Editing a minibinder against a hydroxymethyldihydropteridine pyrophosphokinase

The target was 2-amino-4-hydroxy-6-hydroxymethyldihydropteridine pyrophosphokinase from Rhodobacterales.

Target sequence: MVLIALGSNQSTGVGGPKETILKAIELVKEKGLVIRKLSQLYVTPAFPLGAGPEYVNAALEVSANLDPVHILGLLHEVEAELGRERSVRWGARTVDLDLLACGALICPDPETQGYWRMLALEEQMKRAPEQLILPHPRLQDRAFVLVPLADIAPDWVHPVLGASVGQMLDALPKEDKDSVRLAE

Starting binder sequence: MTAEEVIRGLAFYSMKQDKEQFLRHVPRATREEALEELRRRGPDDPENRDNIVLLERYLEALR

A model of the two together, with the target as the first chain:
Amino acid sequence: MVLIALGSNQSTGVGGPKETILKAIELVKEKGLVIRKLSQLYVTPAFPLGAGPEYVNAALEVSANLDPVHILGLLHEVEAELGRERSVRWGARTVDLDLLACGALICPDPETQGYWRMLALEEQMKRAPEQLILPHPRLQDRAFVLVPLADIAPDWVHPVLGASVGQMLDALPKEDKDSVRLAE
Amino acid sequence: MTAEEVIRGLAFYSMKQDKEQFLRHVPRATREEALEELRRRGPDDPENRDNIVLLERYLEALR
């Protein structure tokens, strides 16, 4: 079980953010990742309200017989391919694909994962991880990740926190959860 | 908070949605200084490219 978050708020050669997400999913399949579950598509405001186009967010469960670093590399290739479909501004990313989890794997270890997960805001301004951290250190904090993830993996248990996706989602502020709306 | 701290903070966040939430805490003058510094470093680093584009959009939207 490999869990992936997707987000886009930019148009590409394939269309708007929704079409960009759908194209990203097709490219994930072409990289050899087997799609097991796809969430519904959600719309989330850009921050602050009115600052830019709304985001489209989704979650995937895939299966792969690959280590997590290799999977992350394939996701980066998908991002790069969609960035190159725009001919301006150096091929900046038009879609984000985050590796959230690989089963119950903890990378590199529980103490290091906990360090990055619990890092205070002022320390987040001073450093970033130089290696893959799994589960993703921000997984439990974002409604735009947890709402779509709950469509496909509500019972997945965070191996460090011991909380399910449903429990992590319930712990979020209601305002944050309400801002994540089904796409039309 | 300094321009350098903003640039390092942007590197912590993987998704643009997260970077936008982080930038909410950064004073406008400091966001402008960070953009000037990233432009000085140039677009050769893929992360710098992404952050320049993000900051330009964010600054235009939040005037």

All structures were computer models, and every effect on binding was predicted from them rather than measured.

The first candidate carried G9A, in helix 1 of the binder, and ranked about level with the starting design. Glycine had made a backbone hydrogen bond with the target's M125, whereas alanine packed against that residue. The added methyl group apparently traded one modest contact for another, and the start remained the running best.

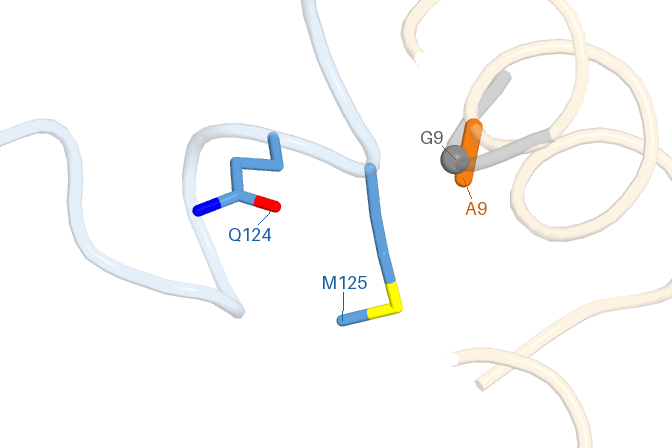
G9A beside the target's Q124 and M125, with the old side chain gray, the new one orange and target residues blue. Each close-up shows one of several predicted models, with close polar atoms joined by dashes; the discussion ignores those that don't recur across predictions.

With E5F, also in helix 1, the candidate was a poorer predicted binder. The glutamate had only grazed the target's M125 and K126. The phenylalanine variant could not be placed on the target with confidence, so its contacts offered no explanation, and the edit was dropped.

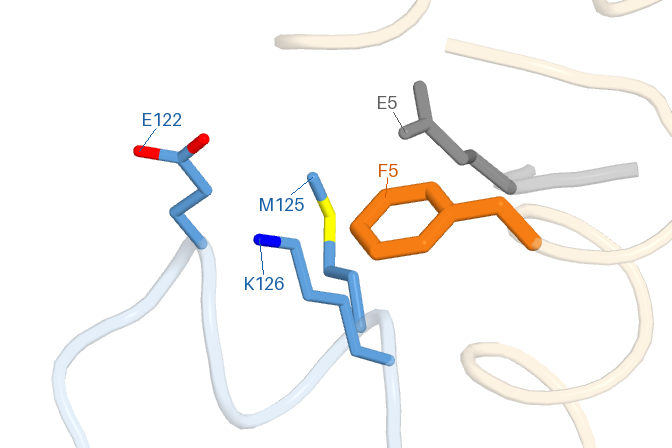
E5F with the target's E122, M125 and K126.

R57Y, in helix 4, ranked lower and was discarded. Arginine had lain at the fringe of the interface, brushing the target's N9 and A51. The edit replaced a flexible, charged side chain with a rigid ring, but without a reliable model of the complex the cause stayed uncertain.

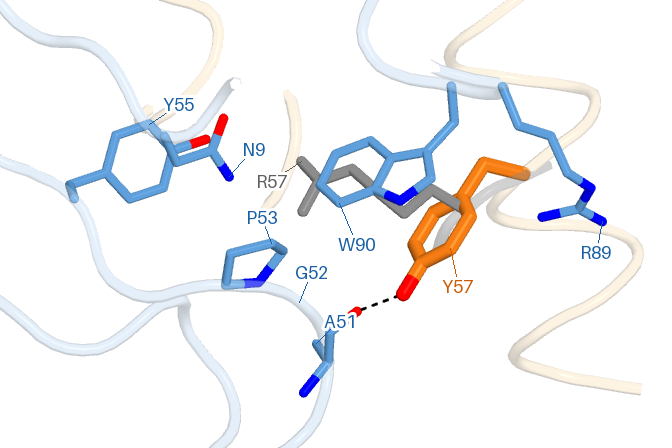
R57Y near the target's N9, A51, Y55 and W90.

Predicted binding was essentially unchanged by E20V in helix 2. Glutamate had packed against the target's F47 and Y55, hydrogen bonding to the backbone of F47 and to Y55. Valine, shorter and nonpolar, scarcely reached either. Meanwhile the binder's M15 shifted toward the target's H136, F144 and V145, which may have offset the loss. E20 was retained.

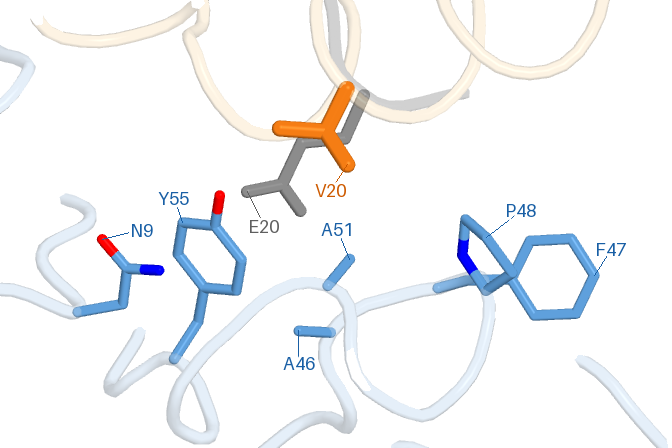
E20V with the target's F47, A51 and Y55.

A candidate combining G9L in helix 1, Q21L in helix 2 and R57K in helix 4 was expected to be a much weaker binder. The original Q21 and R57 had made only glancing contacts, while G9 had sat against the backbone of the target's M125. Leucine may have been too bulky where alanine fitted, but the placement was unreliable and no edit could be singled out. None was kept.

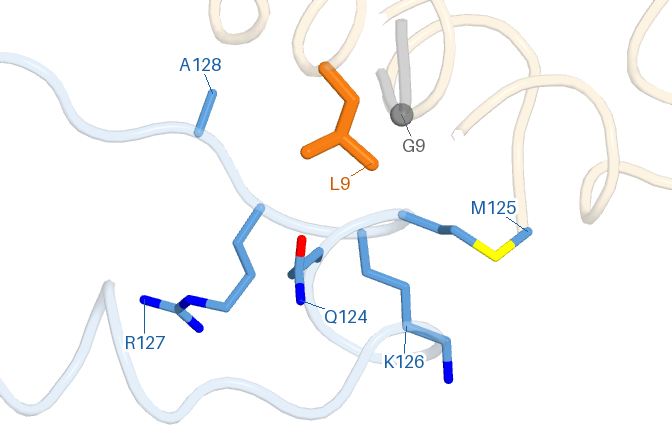
G9L beside the target's Q124, M125 and K126.

F22W, in helix 2, left the ranking about where it was. Tryptophan packed on the target's M125 just as phenylalanine had, so the larger ring found no new partner. The starting design remained the running best.

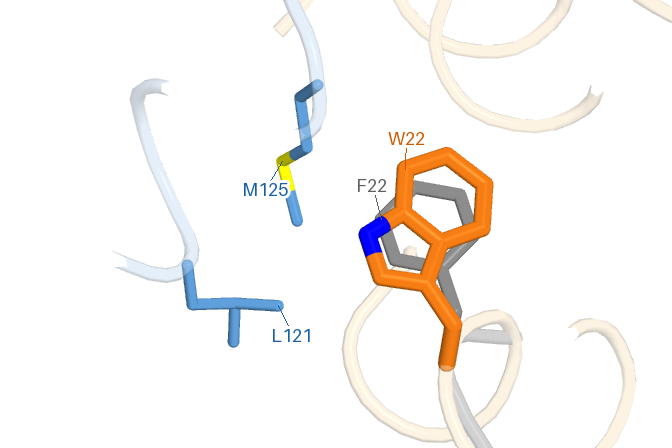
F22W with the target's L121 and M125.

The modelled interaction also held steady with R57H in helix 4. Histidine brushed the target's Q10 instead of N9 and A51, exchanging one marginal contact for another. The edit was not adopted, but it suggested that this design did not depend on arginine's charge or reach.

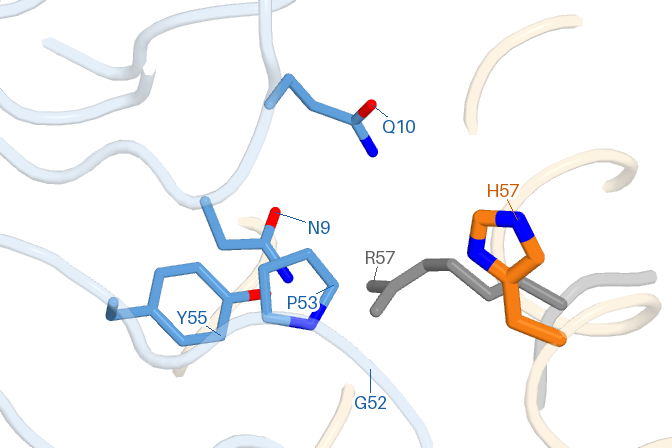
R57H near the target's N9 and Q10.

With S14K, in the loop after helix 1, the modelled interface improved. Serine had hydrogen bonded to the target's D98 and H136. Lysine kept the backbone hydrogen bond to the target's R93 and reached further, forming a salt bridge with E79 and hydrogen bonds to H76 and the backbone of L97. The binder's K16 also gained a salt bridge with the target's D96. A long, positive side chain appeared to suit this acidic site, despite the like charge of R93 nearby. This candidate became the running best.

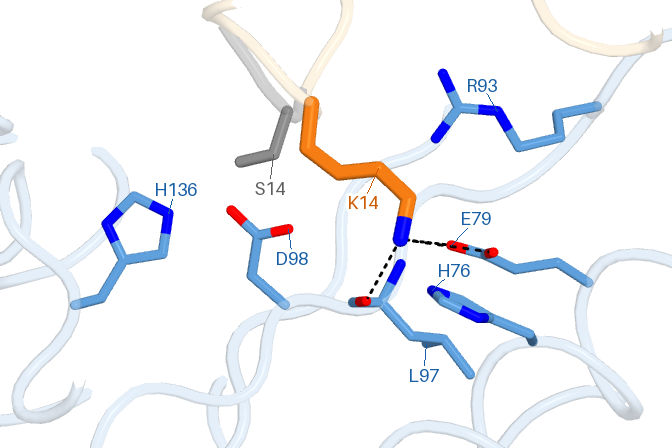
S14K among the target's H76, E79, R93, L97, D98 and H136.

The next candidate added D18S, in helix 2, and was a poorer predicted binder. Aspartate had formed a salt bridge with the target's R142 while lying close to the like-charged D98. Serine removed both interactions and hardly touched R142 or F144, and the binder's K14 lost its bond to the target's H76. The salt bridge was probably worth more than the repulsion cost, and D18 stayed.

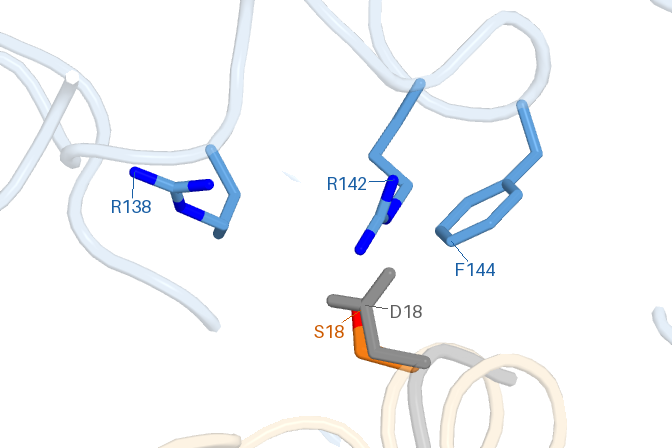
D18S with the target's R138, R142 and F144.

D18E, together with P43Q in a loop and L62K in helix 4, ranked far lower and was rejected. Glutamate preserved the salt bridge to the target's R142, and glutamine packed on W90 as proline had. Lysine, however, gave up leucine's nonpolar contact with the target's P48, and the binder's K14 again lost its bond to H76. Either loss could have mattered, but the edits were not tested separately.

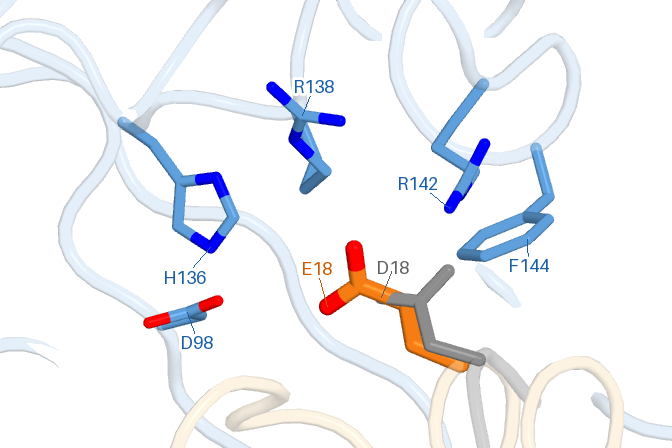
D18E with the target's D98, R138 and R142.

When R57Y was tried on the running best containing K14, the modelled interaction got weaker. Here arginine had hydrogen bonded to the target's Q10, whereas tyrosine packed on G52. The binder's K14 and K16 also lost hydrogen bonds to the target's H76 and R93, respectively. Since histidine had been tolerated earlier, the larger ring may have disturbed the binder's seating. R57 was kept.

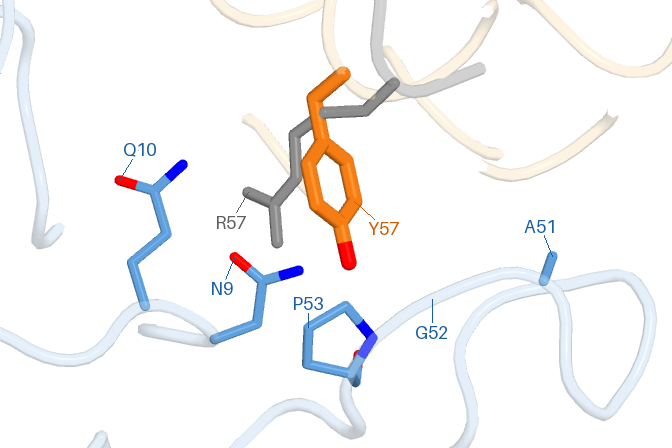
R57Y near the target's Q10, A51 and G52.

R28P, in helix 3, produced a better predicted binder and was carried forward. Neither residue made a steady contact with the target, so the interface did not explain the gain. Proline restricts the backbone and might have steadied the binder's fold.

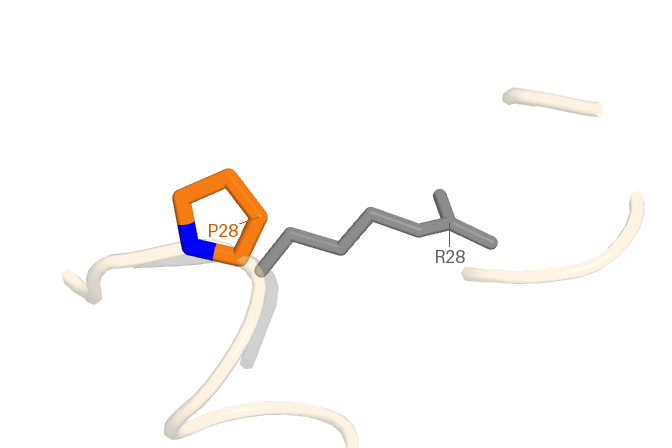
R28P, with no target residue close enough to be drawn.

A candidate with Y13S and P27S, both in loops, and R31I in helix 3 ranked higher than the running best and replaced it. Tyrosine had hydrogen bonded to the target's Q124 and packed on R138. The smaller serine bonded instead to H136 and R142, while the binder's F12 gained packing on the target's P137 and R138. Positions 27 and 31 made no lasting target contact before or after. A closer fit around serine was plausible, although the gain belonged to the three edits jointly.

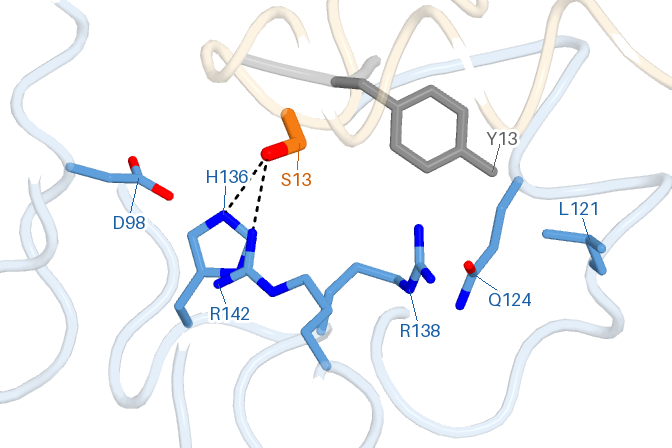
Y13S with the target's Q124, H136, R138 and R142.

The combination of S13H and M15Y, in the loop after helix 1, with L62F in helix 4 was expected to be a far weaker binder. Methionine had nestled among the target's A5, L6, D96, D98 and F144, serine had bonded to H136 and R142, and leucine had rested on P48. Each edit put a ring into an occupied site, so crowding was possible, but no dependable complex emerged to show it. All were dropped.

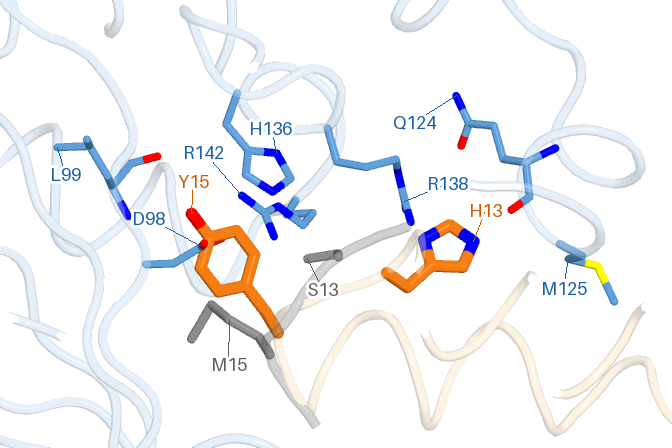
M15Y and S13H laid onto the earlier design's pose, near the target's D98, H136, R138 and R142.

The modelled interface deteriorated sharply with A11D in helix 1, S13N in the following loop and V53T in helix 4. Aspartate lost alanine's faint contact with the target's A128, and asparagine failed to reproduce serine's bonds to H136 and R142. Threonine, similar to valine in shape but polar, no longer packed on W90 and A92. The binder's F12 and K14 lost contacts too. The damage could not be assigned to one edit, and the running best stood.

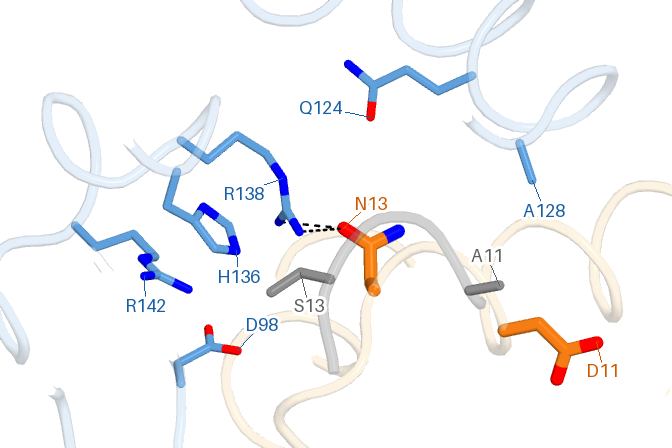
S13N and A11D with the target's Q124, A128, H136, R138 and R142.

Y58G, in helix 4, ranked much lower and was not kept. Tyrosine had packed against the target's F47 and P48, whereas glycine was left barely in reach of P48. Across the interface, the binder's F12 slipped off the target's A128 and P137. Losing the ring probably uncovered a nonpolar patch, and glycine may also have loosened the helix.

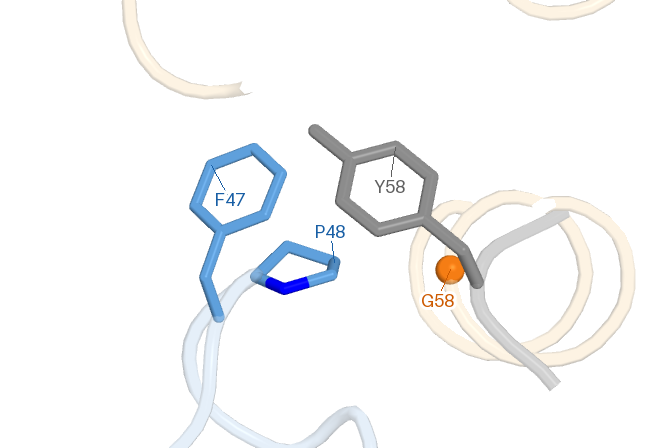
Y58G with the target's F47 and P48.

The best design overall carried Y13S, S14K, P27S, R28P and R31I. It was a far better predicted binder than the start, and its interface was modelled with confidence.

Final binder sequence: MTAEEVIRGLAFSKMKQDKEQFLRHVSPATIEEALEELRRRGPDDPENRDNIVLLERYLEALR

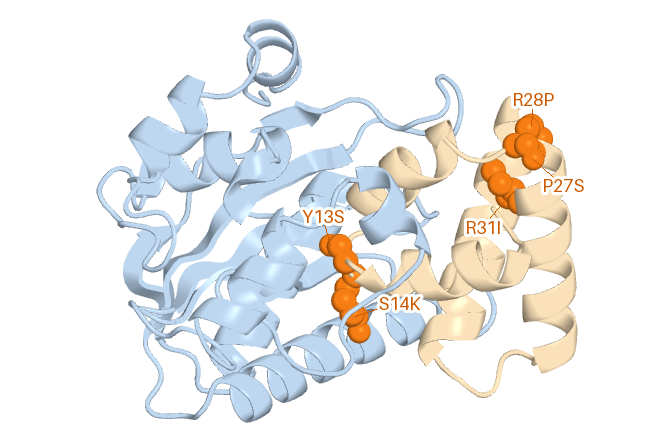
The final complex, with the target pale blue, the binder pale orange and side chains that differ from the start as orange spheres.

For this target, the predictions favored an interface built around binder positions 12 to 18. Single edits supported lysine at 14, which in the final model bonded to the target's H76 and R93, and aspartate at 18, which paired with R138 and R142. Serine at 13 supplied hydrogen bonds to the target's H136 and R142, though it was never tested alone. The model also placed an aromatic ring at 12 against the target's W116, P129 and P137, a flexible methionine at 15 beside L6 and F144, and lysine at 16 opposite D96.

Along helix 4, the predictions favored keeping tyrosine at 58 over the target's F47 and P48 and, less certainly, nonpolar side chains at 53 and 62 against W90 and P48. Away from the interface, they preferred proline at 28. They tolerated alanine at 9, valine at 20, tryptophan at 22 and histidine at 57 without gain. They disfavored phenylalanine at 5, tyrosine at 57, serine at 18 and glycine at 58, as well as the combinations that put larger side chains at 9, 13 or 15.